# Nanobody design against a bacterial RHS repeat-associated core domain-containing protein

Target sequence: MGGINPFGYVSNPAKYIDPLGLCDTVTVFRVQGGVPPNASRLRITVDDFGNPHIQPGTLNVSIGDISHAEYFRSLRGGDAEIVSFDIPKWMADFIDESSIPQKFYNSNPLNQGGLAPKIVDITTPGKSYELPSIWGQWLEEVAIPGTGTIN

Starting nanobody, numbered sequentially rather than by an antibody scheme: DVQLVESGGGSVQAGGSLRLSCAASGRTSSYYLMAWFRQAPGKEREFVVAILTYSSWTSYADSVKGRFTISVDNAKDTVYLQMNSLKPEDTAVYYCAAGKALFLAPDKFKYWGLGTQVTVSS

In silico complex, binder last:
């Protein structure tokens, strides 16, 4: 799904860009690549127009804070990278409001049949989520065009 | 505060169609998910359909899948429920609800309309 709507990106209508009265954005970060055994798949690519493309499957990301991704990049070595792109703040809030702790996830009555994001409860720096695949699709759908970068 | 106002309910014969509307007003920044629930006499309120207002995502109850279609007009802050091939079992008060998280249980939705009656006769 490269197109965001049949007539172009939805950002043109004021409602879609700032539907909640906010022009705020938040950055999504993912560390990927690196040297085995600590490598991870290149799940997010950035095209020539700066738009992210996200492969299906469970997706680990940090939202709003690069420190978790920087920590794991430092551990992976080699060609590890941090891919990033911006999303509307409402999507970040929606993820946070929907998320539940990773610990005891399967027995949590709020897991919504596996659709709830997992907040990773770890001692590493930063805050991260493990997202069921549908959330990756939603992130790609709402990503702000041209904001994708690879560092 | 968010106010939700349903309209479009009424009586129809089985096999007919109705279109419900839910107009939102107030602080519309307070929700991201809109849903329809329904409650037949003597039964608990049950989920019908939800839409994530700024994406293509929808979720339908199995009992209405293929017959009901939800859509949104974000310029009007209005959600629509097109109900086709109606059955007597669809008779209920239909409620519009809005929430901030991906939870489809009634107790997780903060804002509710007063409901609109749909009656489907044999």
């Amino acid at each position: 799904m490269g197109g965001i709507n049949p007539f172009g990106y939805v950002s043109n209508p004021a409602k879609y860009i700032d539907p909640l009265g906010l022009c705020d954005t938040v950055t999504v970060f993912r560390v990927q690549g690196g040297v085995p055994p600590n490598a991870s798949r290149l799940r997010i690519t950035v095209d020539d127009f700066g738009n992210p493309h996200i492969q299906p499957g469970t997706l680990n990301v940090s939202i709003g804070d690069i420190s978790h991704a920087e920590y794991f990049r430092s551990l992976r070595g080699g060609d590890a990278e941090i891919v990033s792109f911006d999303i509307p703040k409402w999507m970040a809030d929606f993820i946070d409001e929907s998320s539940i702790p990773q610990k005891f996830y399967n027995s949590n009555p709020l897991n919504q049949g596996g659709l709830a994001p997992k907040i990773v409860d770890i001692t590493t720096p930063g805050k991260s989520y493990e997202l069921p695949s549908i959330w990756g699709q939603w992130l790609e759908e709402v990503a702000i065009p041209g904001t994708g970068t690879i560092n | 505060d968010v106010q939700l106002v349903e309209s479009g309910g009424g009586s129809v014969q089985a096999g007919g169609s109705l279109r419900l509307s839910c107009a939102a007003s107030g602080r519309t920044s307070s929700y991201y998910l809109m849903a329809w629930f329904r409650q037949a006499p003597g039964k608990e309120r049950e989920f019908v359909v939800a839409i994530l207002t700024y994406s293509s995502w929808t979720s339908y109850a199995d009992s209405v899948k293929g017959r009901f279609t939800i859509s949104v007009d974000n310029a009007k802050d209005t959600v629509y429920l097109q109900m086709n091939s109606l059955k007597p079992e669809d008779t209920a008060v239909y409620y519009c609800a809005a929430g901030k998280a991906l939870f489809l249980a009634p107790d997780k939705f903060k804002y509710w309309g007063l409901g609109t009656q749909v009656t489907v006769s044999s």

All structures and outcomes here were predicted by computation and judged at the interface, not measured.

## 1. T28->D + Y32->Q + L102->W + L104->Y

In CDR1, T28 grazed target K15, P19 and L20, while Y32 lay against target W90, D93 and F94. In CDR3, L102 nestled among target F94, W135 and W138, and the backbones of L102 and L104 hydrogen-bonded to target S98 and Q112, respectively. The variant underperformed the starting design in silico. It had no reliable pose, and no single swap could be blamed.

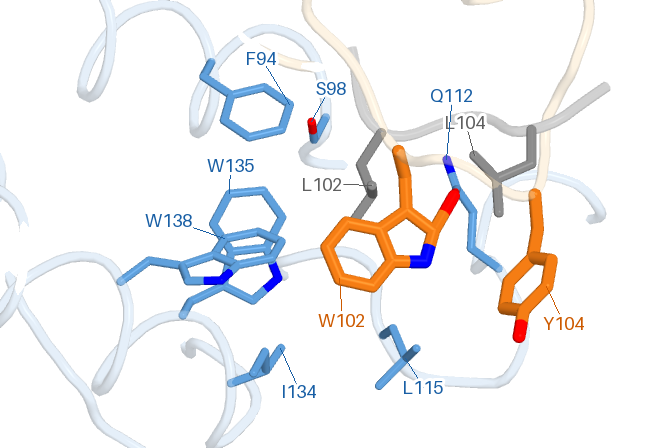
L102->W + L104->Y near target F94, Q112, W135 and W138, with old side chains gray, new ones orange and target residues blue. The close-ups each come from a single predicted structure, whose polar contacts are dashed; only those that persist from model to model count as bonds in the text.

## 2. S29->D + S55->D + S56->D + L102->I

S29 in CDR1 had no lasting contact. In CDR2, S55 brushed target W138 and E141, and the S56 backbone bonded to E141. L102 occupied the target's aromatic patch. By the model, this variant was far less likely to bind. Its placement was uncertain, but two aspartates near the acidic E141 may have been repelled.

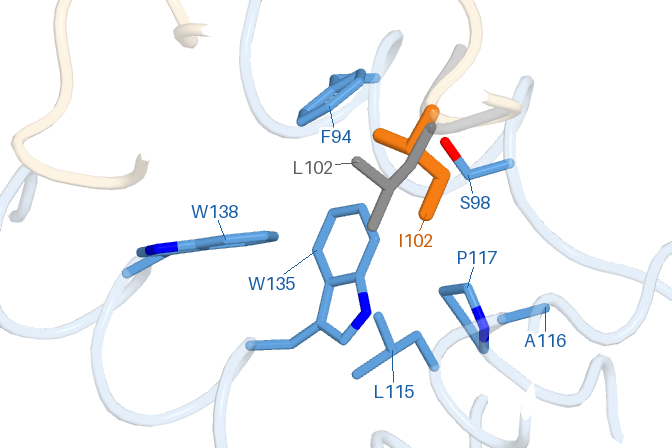
L102->I laid onto the parent's pose, with target F94, W135 and W138.

## 3. L102->Y

The leucine touched target F94, W135 and W138. Replacing it left predicted affinity about the same, and the starting design remained the parent. In a shifted pose, tyrosine kept those contacts and the S98 bond and reached target L115, suggesting room for a ring but no benefit from one.

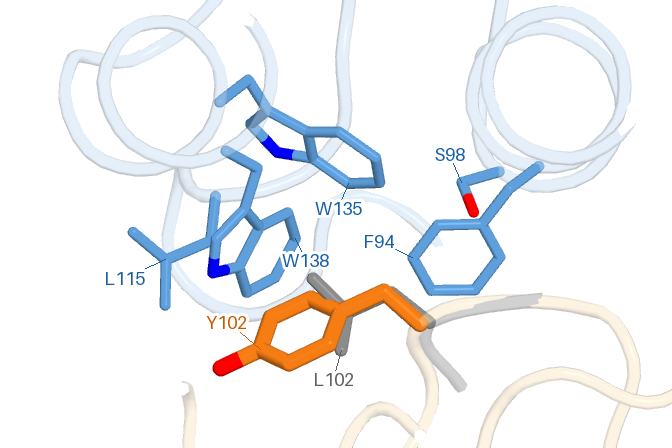
L102->Y with target F94, L115, W135 and W138.

## 4. L52->I + Y54->V + W57->I + L102->N

In CDR2, L52 met target F94 and W138, Y54 met K15, Y16, P19 and W90, and W57 met I134 and W138. L102 sat in the aromatic patch. The modelled interface deteriorated sharply. No dependable pose emerged; removing two rings and putting a polar amide in a hydrophobic site plausibly cost too much packing.

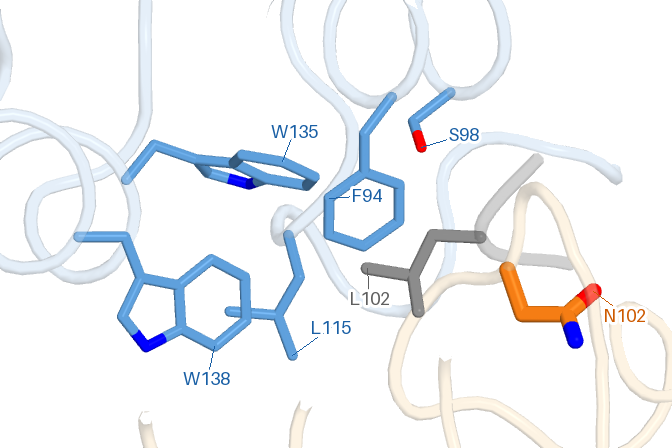
L102->N with target F94, W135 and W138.

## 5. Y54->R

This CDR2 tyrosine spanned target K15, Y16, P19 and W90. The swap was expected to enhance affinity, and the variant became the parent. Arginine kept only W90, the pose moved, and binder K100 came to rest against target E97. Arginine can lie along a tryptophan ring, and giving up the N-terminal contacts may have let the nanobody settle better on the helices.

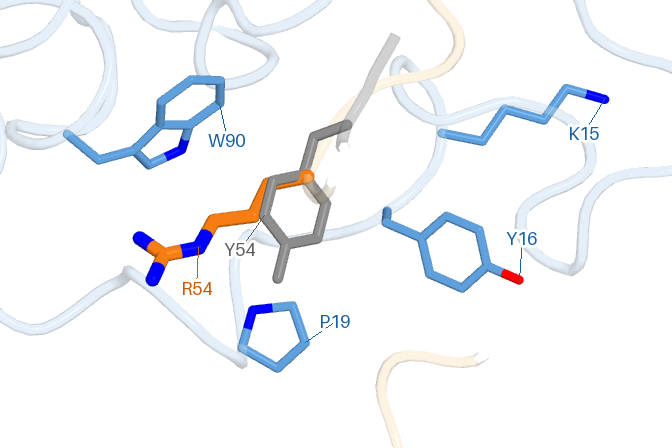
Y54->R with target K15, Y16, P19 and W90.

## 6. S55->V

S55 made only glancing contact with target E141 and V142. The variant outperformed the parent in silico by a wide margin and replaced it. Valine packed against target W138, probably suiting that nonpolar surface better than a hydroxyl did.

As the pose shifted, the binder's S56 backbone bonded to W138 and its F103 reached target I100. Binder Y32 left target D93, K100 drew back from target E97, and S56 lost a hydrogen bond to target E141.

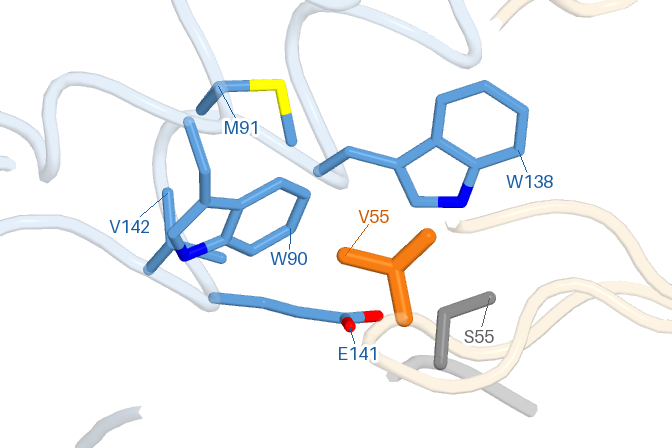
S55->V with target W138, E141 and V142, the old binder laid onto the new pose.

## 7. K100->R

The CDR3 lysine only skimmed target F94 and E97. With arginine, the design was about as likely to bind, by the model, so the parent stayed. R100 lay against E97 and formed a salt bridge, whose benefit may have been offset by the cost of shedding water.

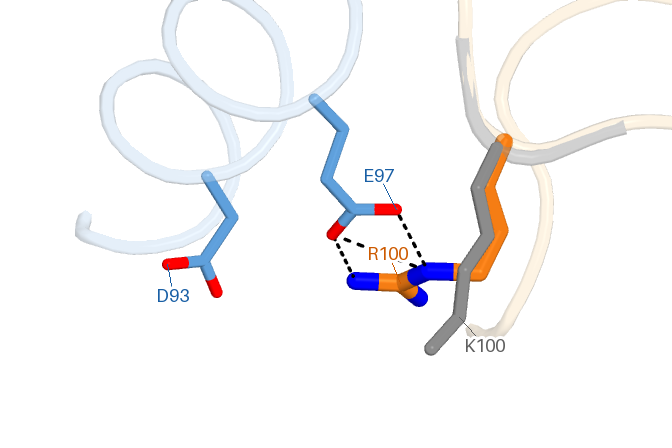
K100->R with target D93 and E97.

## 8. L102->H

L102 still touched target F94, W135 and W138. Histidine was expected to reduce affinity. It kept F94, W135 and the S98 bond and added target L115, but lost W138. The small polar ring probably matched this hydrophobic patch less well.

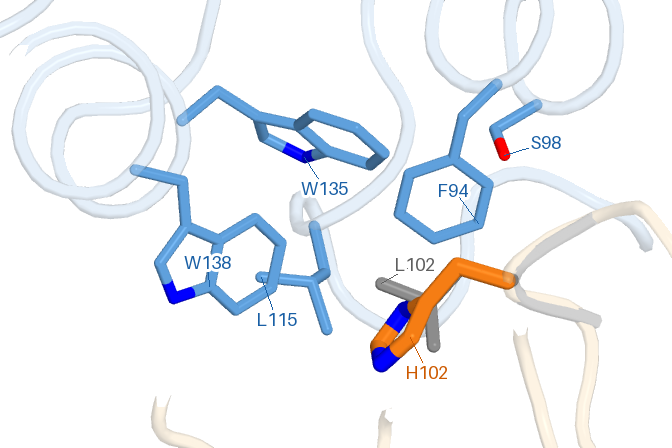
L102->H with target F94, L115, W135 and W138.

## 9. L102->M

The same leucine, lodged among three target rings, became methionine. The modelled interface neither improved nor deteriorated appreciably, and the parent was kept. Methionine retained every contact and added target L115, while a shift in pose restored the hydrogen bond from binder S56 to target E141. A flexible nonpolar chain seemed an adequate substitute.

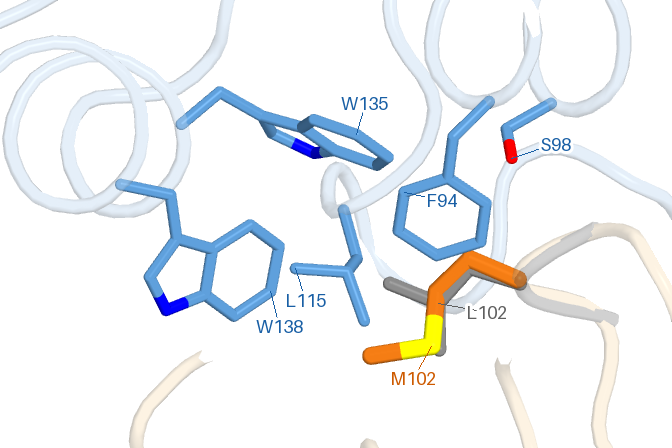
L102->M with target F94, L115, W135 and W138.

## 10. T28->N

In this parent, T28 of CDR1 had no persistent target contact. The variant performed on a par in silico and was not adopted. Asparagine found no partner either, as expected of a position outside the interface.

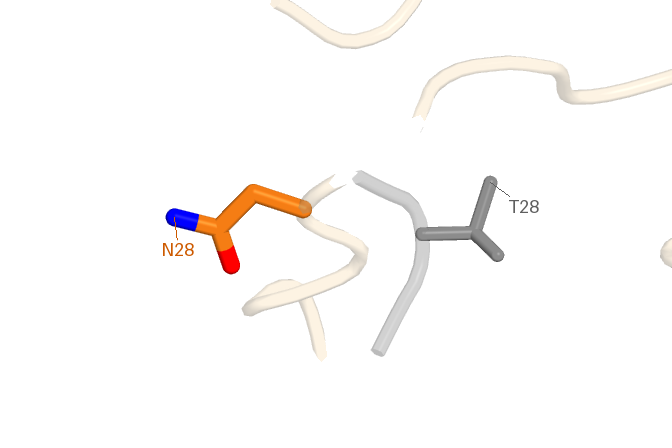
T28->N, the old binder laid onto the new pose, with no target residue near enough to draw.

## 11. L52->F + W57->Y + F103->R + L104->M

L52 touched target F94 and W138, and W57 also touched W138. In CDR3, F103 rested on target S98, I100, L110 and Q112, and the L104 backbone bonded to Q112. Together, the swaps were expected to reduce affinity greatly.

F52, Y57 and M104 kept their partners. R103 bonded to the target's E97 backbone but left S98 and I100. The pose moved, parting binder A101 from target S98 and binder K108 from target L110. Poorer CDR3 seating may explain the drop, though no swap was isolated.

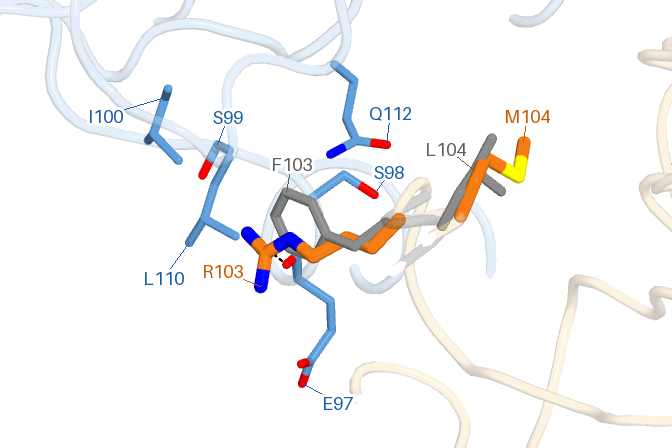
F103->R + L104->M with target E97, I100, L110 and Q112.

## 12. R54->G + V55->I + K100->I + L104->N

R54 lay on target W90 and V55 on W138; K100 grazed F94 and E97, and the L104 backbone held Q112. The variant badly underperformed in silico. It could not be placed with confidence, so the loss of the side chain on W90 was only one possible cause.

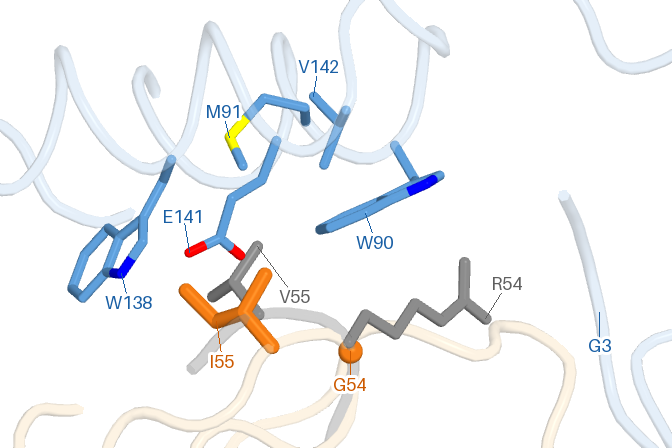
R54->G + V55->I laid onto the parent's pose, with target W90, W138 and E141.

## 13. L33->I + S56->P + K100->R + K110->D

Binder L33 (CDR1) and K110 (CDR3) had no stable contacts. The S56 backbone bonded to target W138 and E141, and K100 skimmed target F94 and E97. The modelled interface improved, and all four swaps passed into the new parent.

P56 kept the W138 bond and packed against E141, R100 formed a salt bridge with E97, and I33 and D110 stayed clear of the target. Proline may have stiffened CDR2. K100->R alone had been neutral, so the gain presumably needed at least one of the other swaps.

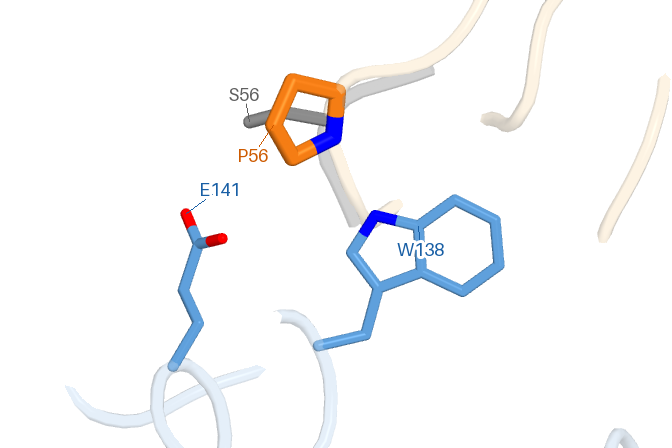
S56->P with target W138 and E141.

## 14. L104->I

L104 engaged target Q112 through its backbone. Expected affinity was essentially unchanged, and the parent stood. Isoleucine made the same bond, suggesting that the main chain mattered more here than side-chain shape.

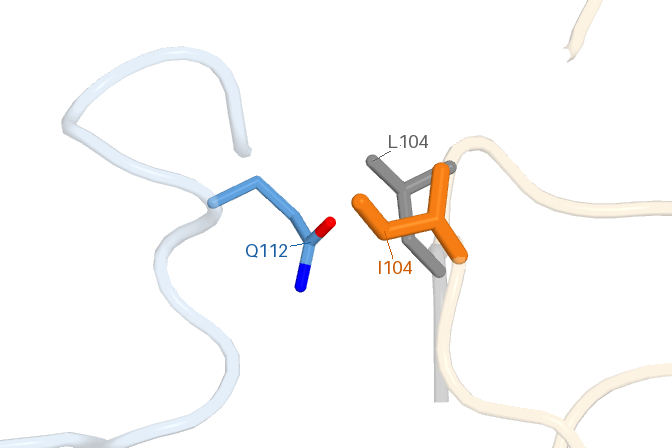
L104->I with target Q112.

## 15. R27->D + Y32->V + L52->W + A101->N

R27 in CDR1 had no steady partner. Y32 covered target W90 and F94, L52 met F94 and W138, and A101 in CDR3 sat against E97 and S98. The model made this variant much less likely to bind. With no credible pose, lost aromatic packing at 32 and crowding at 52 or 101 remained conjectures.

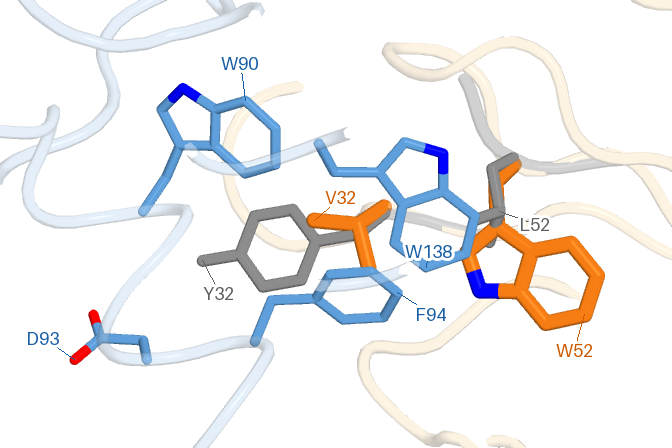
Y32->V + L52->W laid onto the parent's pose, with target W90, F94 and W138.

## 16. F103->T

The phenylalanine lay across target S98, I100, L110 and Q112. In silico the variant roughly matched the parent, which was retained. The pose shifted and threonine touched only Q112, adding a hydrogen bond that perhaps made up for the lost packing.

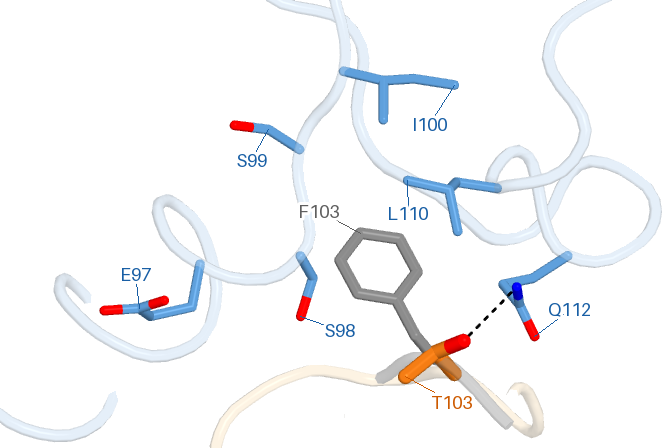
F103->T with target S98, I100, L110 and Q112.

## 17. L102->Y

The swap from variant 3 recurred in the current parent, where L102 still met target F94, W135 and W138. The modelled interface deteriorated. Tyrosine added target Q112 and L115, but binder P56 lost its bond to W138 and binder W57 left L115. The ring, tolerated earlier, apparently interfered with the remodelled CDR2.

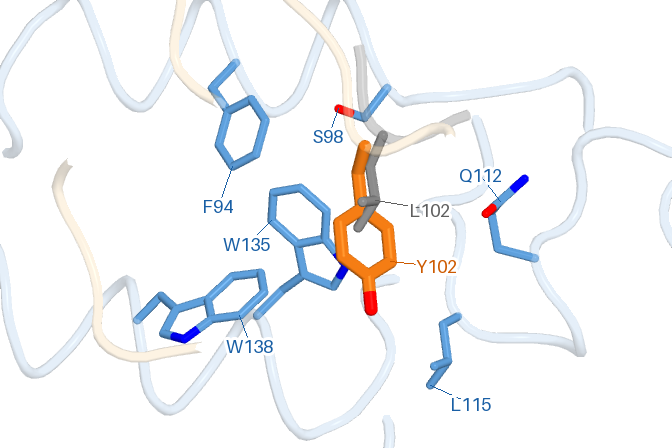
L102->Y with target F94, Q112, L115, W135 and W138.

## 18. Y32->F + L52->I + R54->F + V55->I

Y32 touched target W90 and F94, L52 touched F94 and W138, R54 touched W90, and V55 touched W138. These swaps were expected to reduce affinity severely.

The nanobody repositioned: I52 kept its partners, but F32 moved to target L115 and I134, F54 to L115, W135 and W138, and I55 to F94. Binder P56 lost target W138 and E141, and W57 lost L115. The more hydrophobic loops may have favored a poorer arrangement, away from W90.

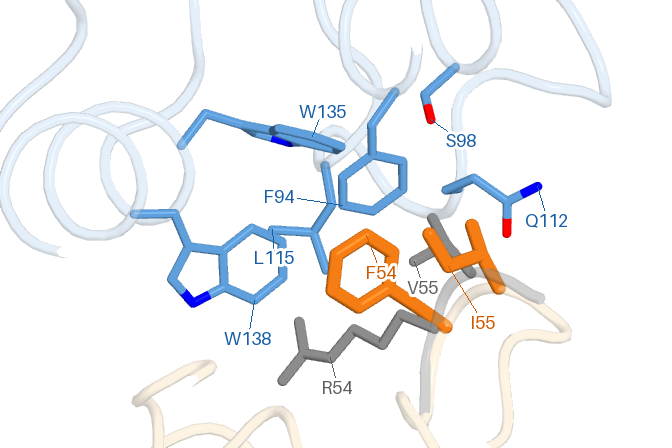
R54->F + V55->I with target F94, L115, W135 and W138, the old binder laid onto the new pose.

## What the predictions favor

Variant 13 was the best overall, carrying L33->I + Y54->R + S55->V + S56->P + K100->R + K110->D. Its interface was confidently modelled, and it far outperformed the start in silico.

Final sequence: DVQLVESGGGSVQAGGSLRLSCAASGRTSSYYIMAWFRQAPGKEREFVVAILTRVPWTSYADSVKGRFTISVDNAKDTVYLQMNSLKPEDTAVYYCAAGRALFLAPDKFDYWGLGTQVTVSS

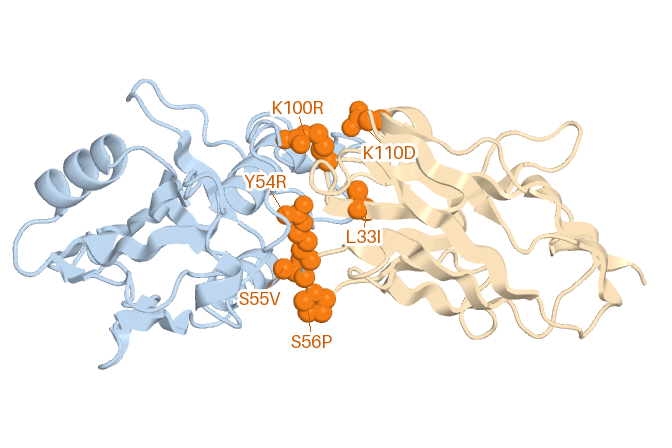
The final complex, target pale blue and binder pale orange, with side chains that differ from the start as orange spheres.

The predictions favor covering the target's helical aromatics, W90, F94, W135 and W138. On the binder, Y32, L52, W57 and L102 supplied much of that cover, and the clearest gains came from arginine at 54 against W90 and a small hydrophobic valine at 55 against W138. Position 102 suited a nonpolar chain such as leucine or methionine.

Around this core, the models kept backbone bonds from binder 56, 102 and 104 to target W138, S98 and Q112. Proline at 56 and arginine at 100, paired with target E97, belonged to a favorable combination without earning individual credit. Position 103 accepted phenylalanine or threonine, and 104 leucine or isoleucine.

The predictions argue against histidine at 102, tyrosine there once CDR2 is remodelled and, more tentatively, acidic residues near target E141. Above all, they discourage replacing several of the hydrophobic contact residues at once, which consistently lowered predicted affinity.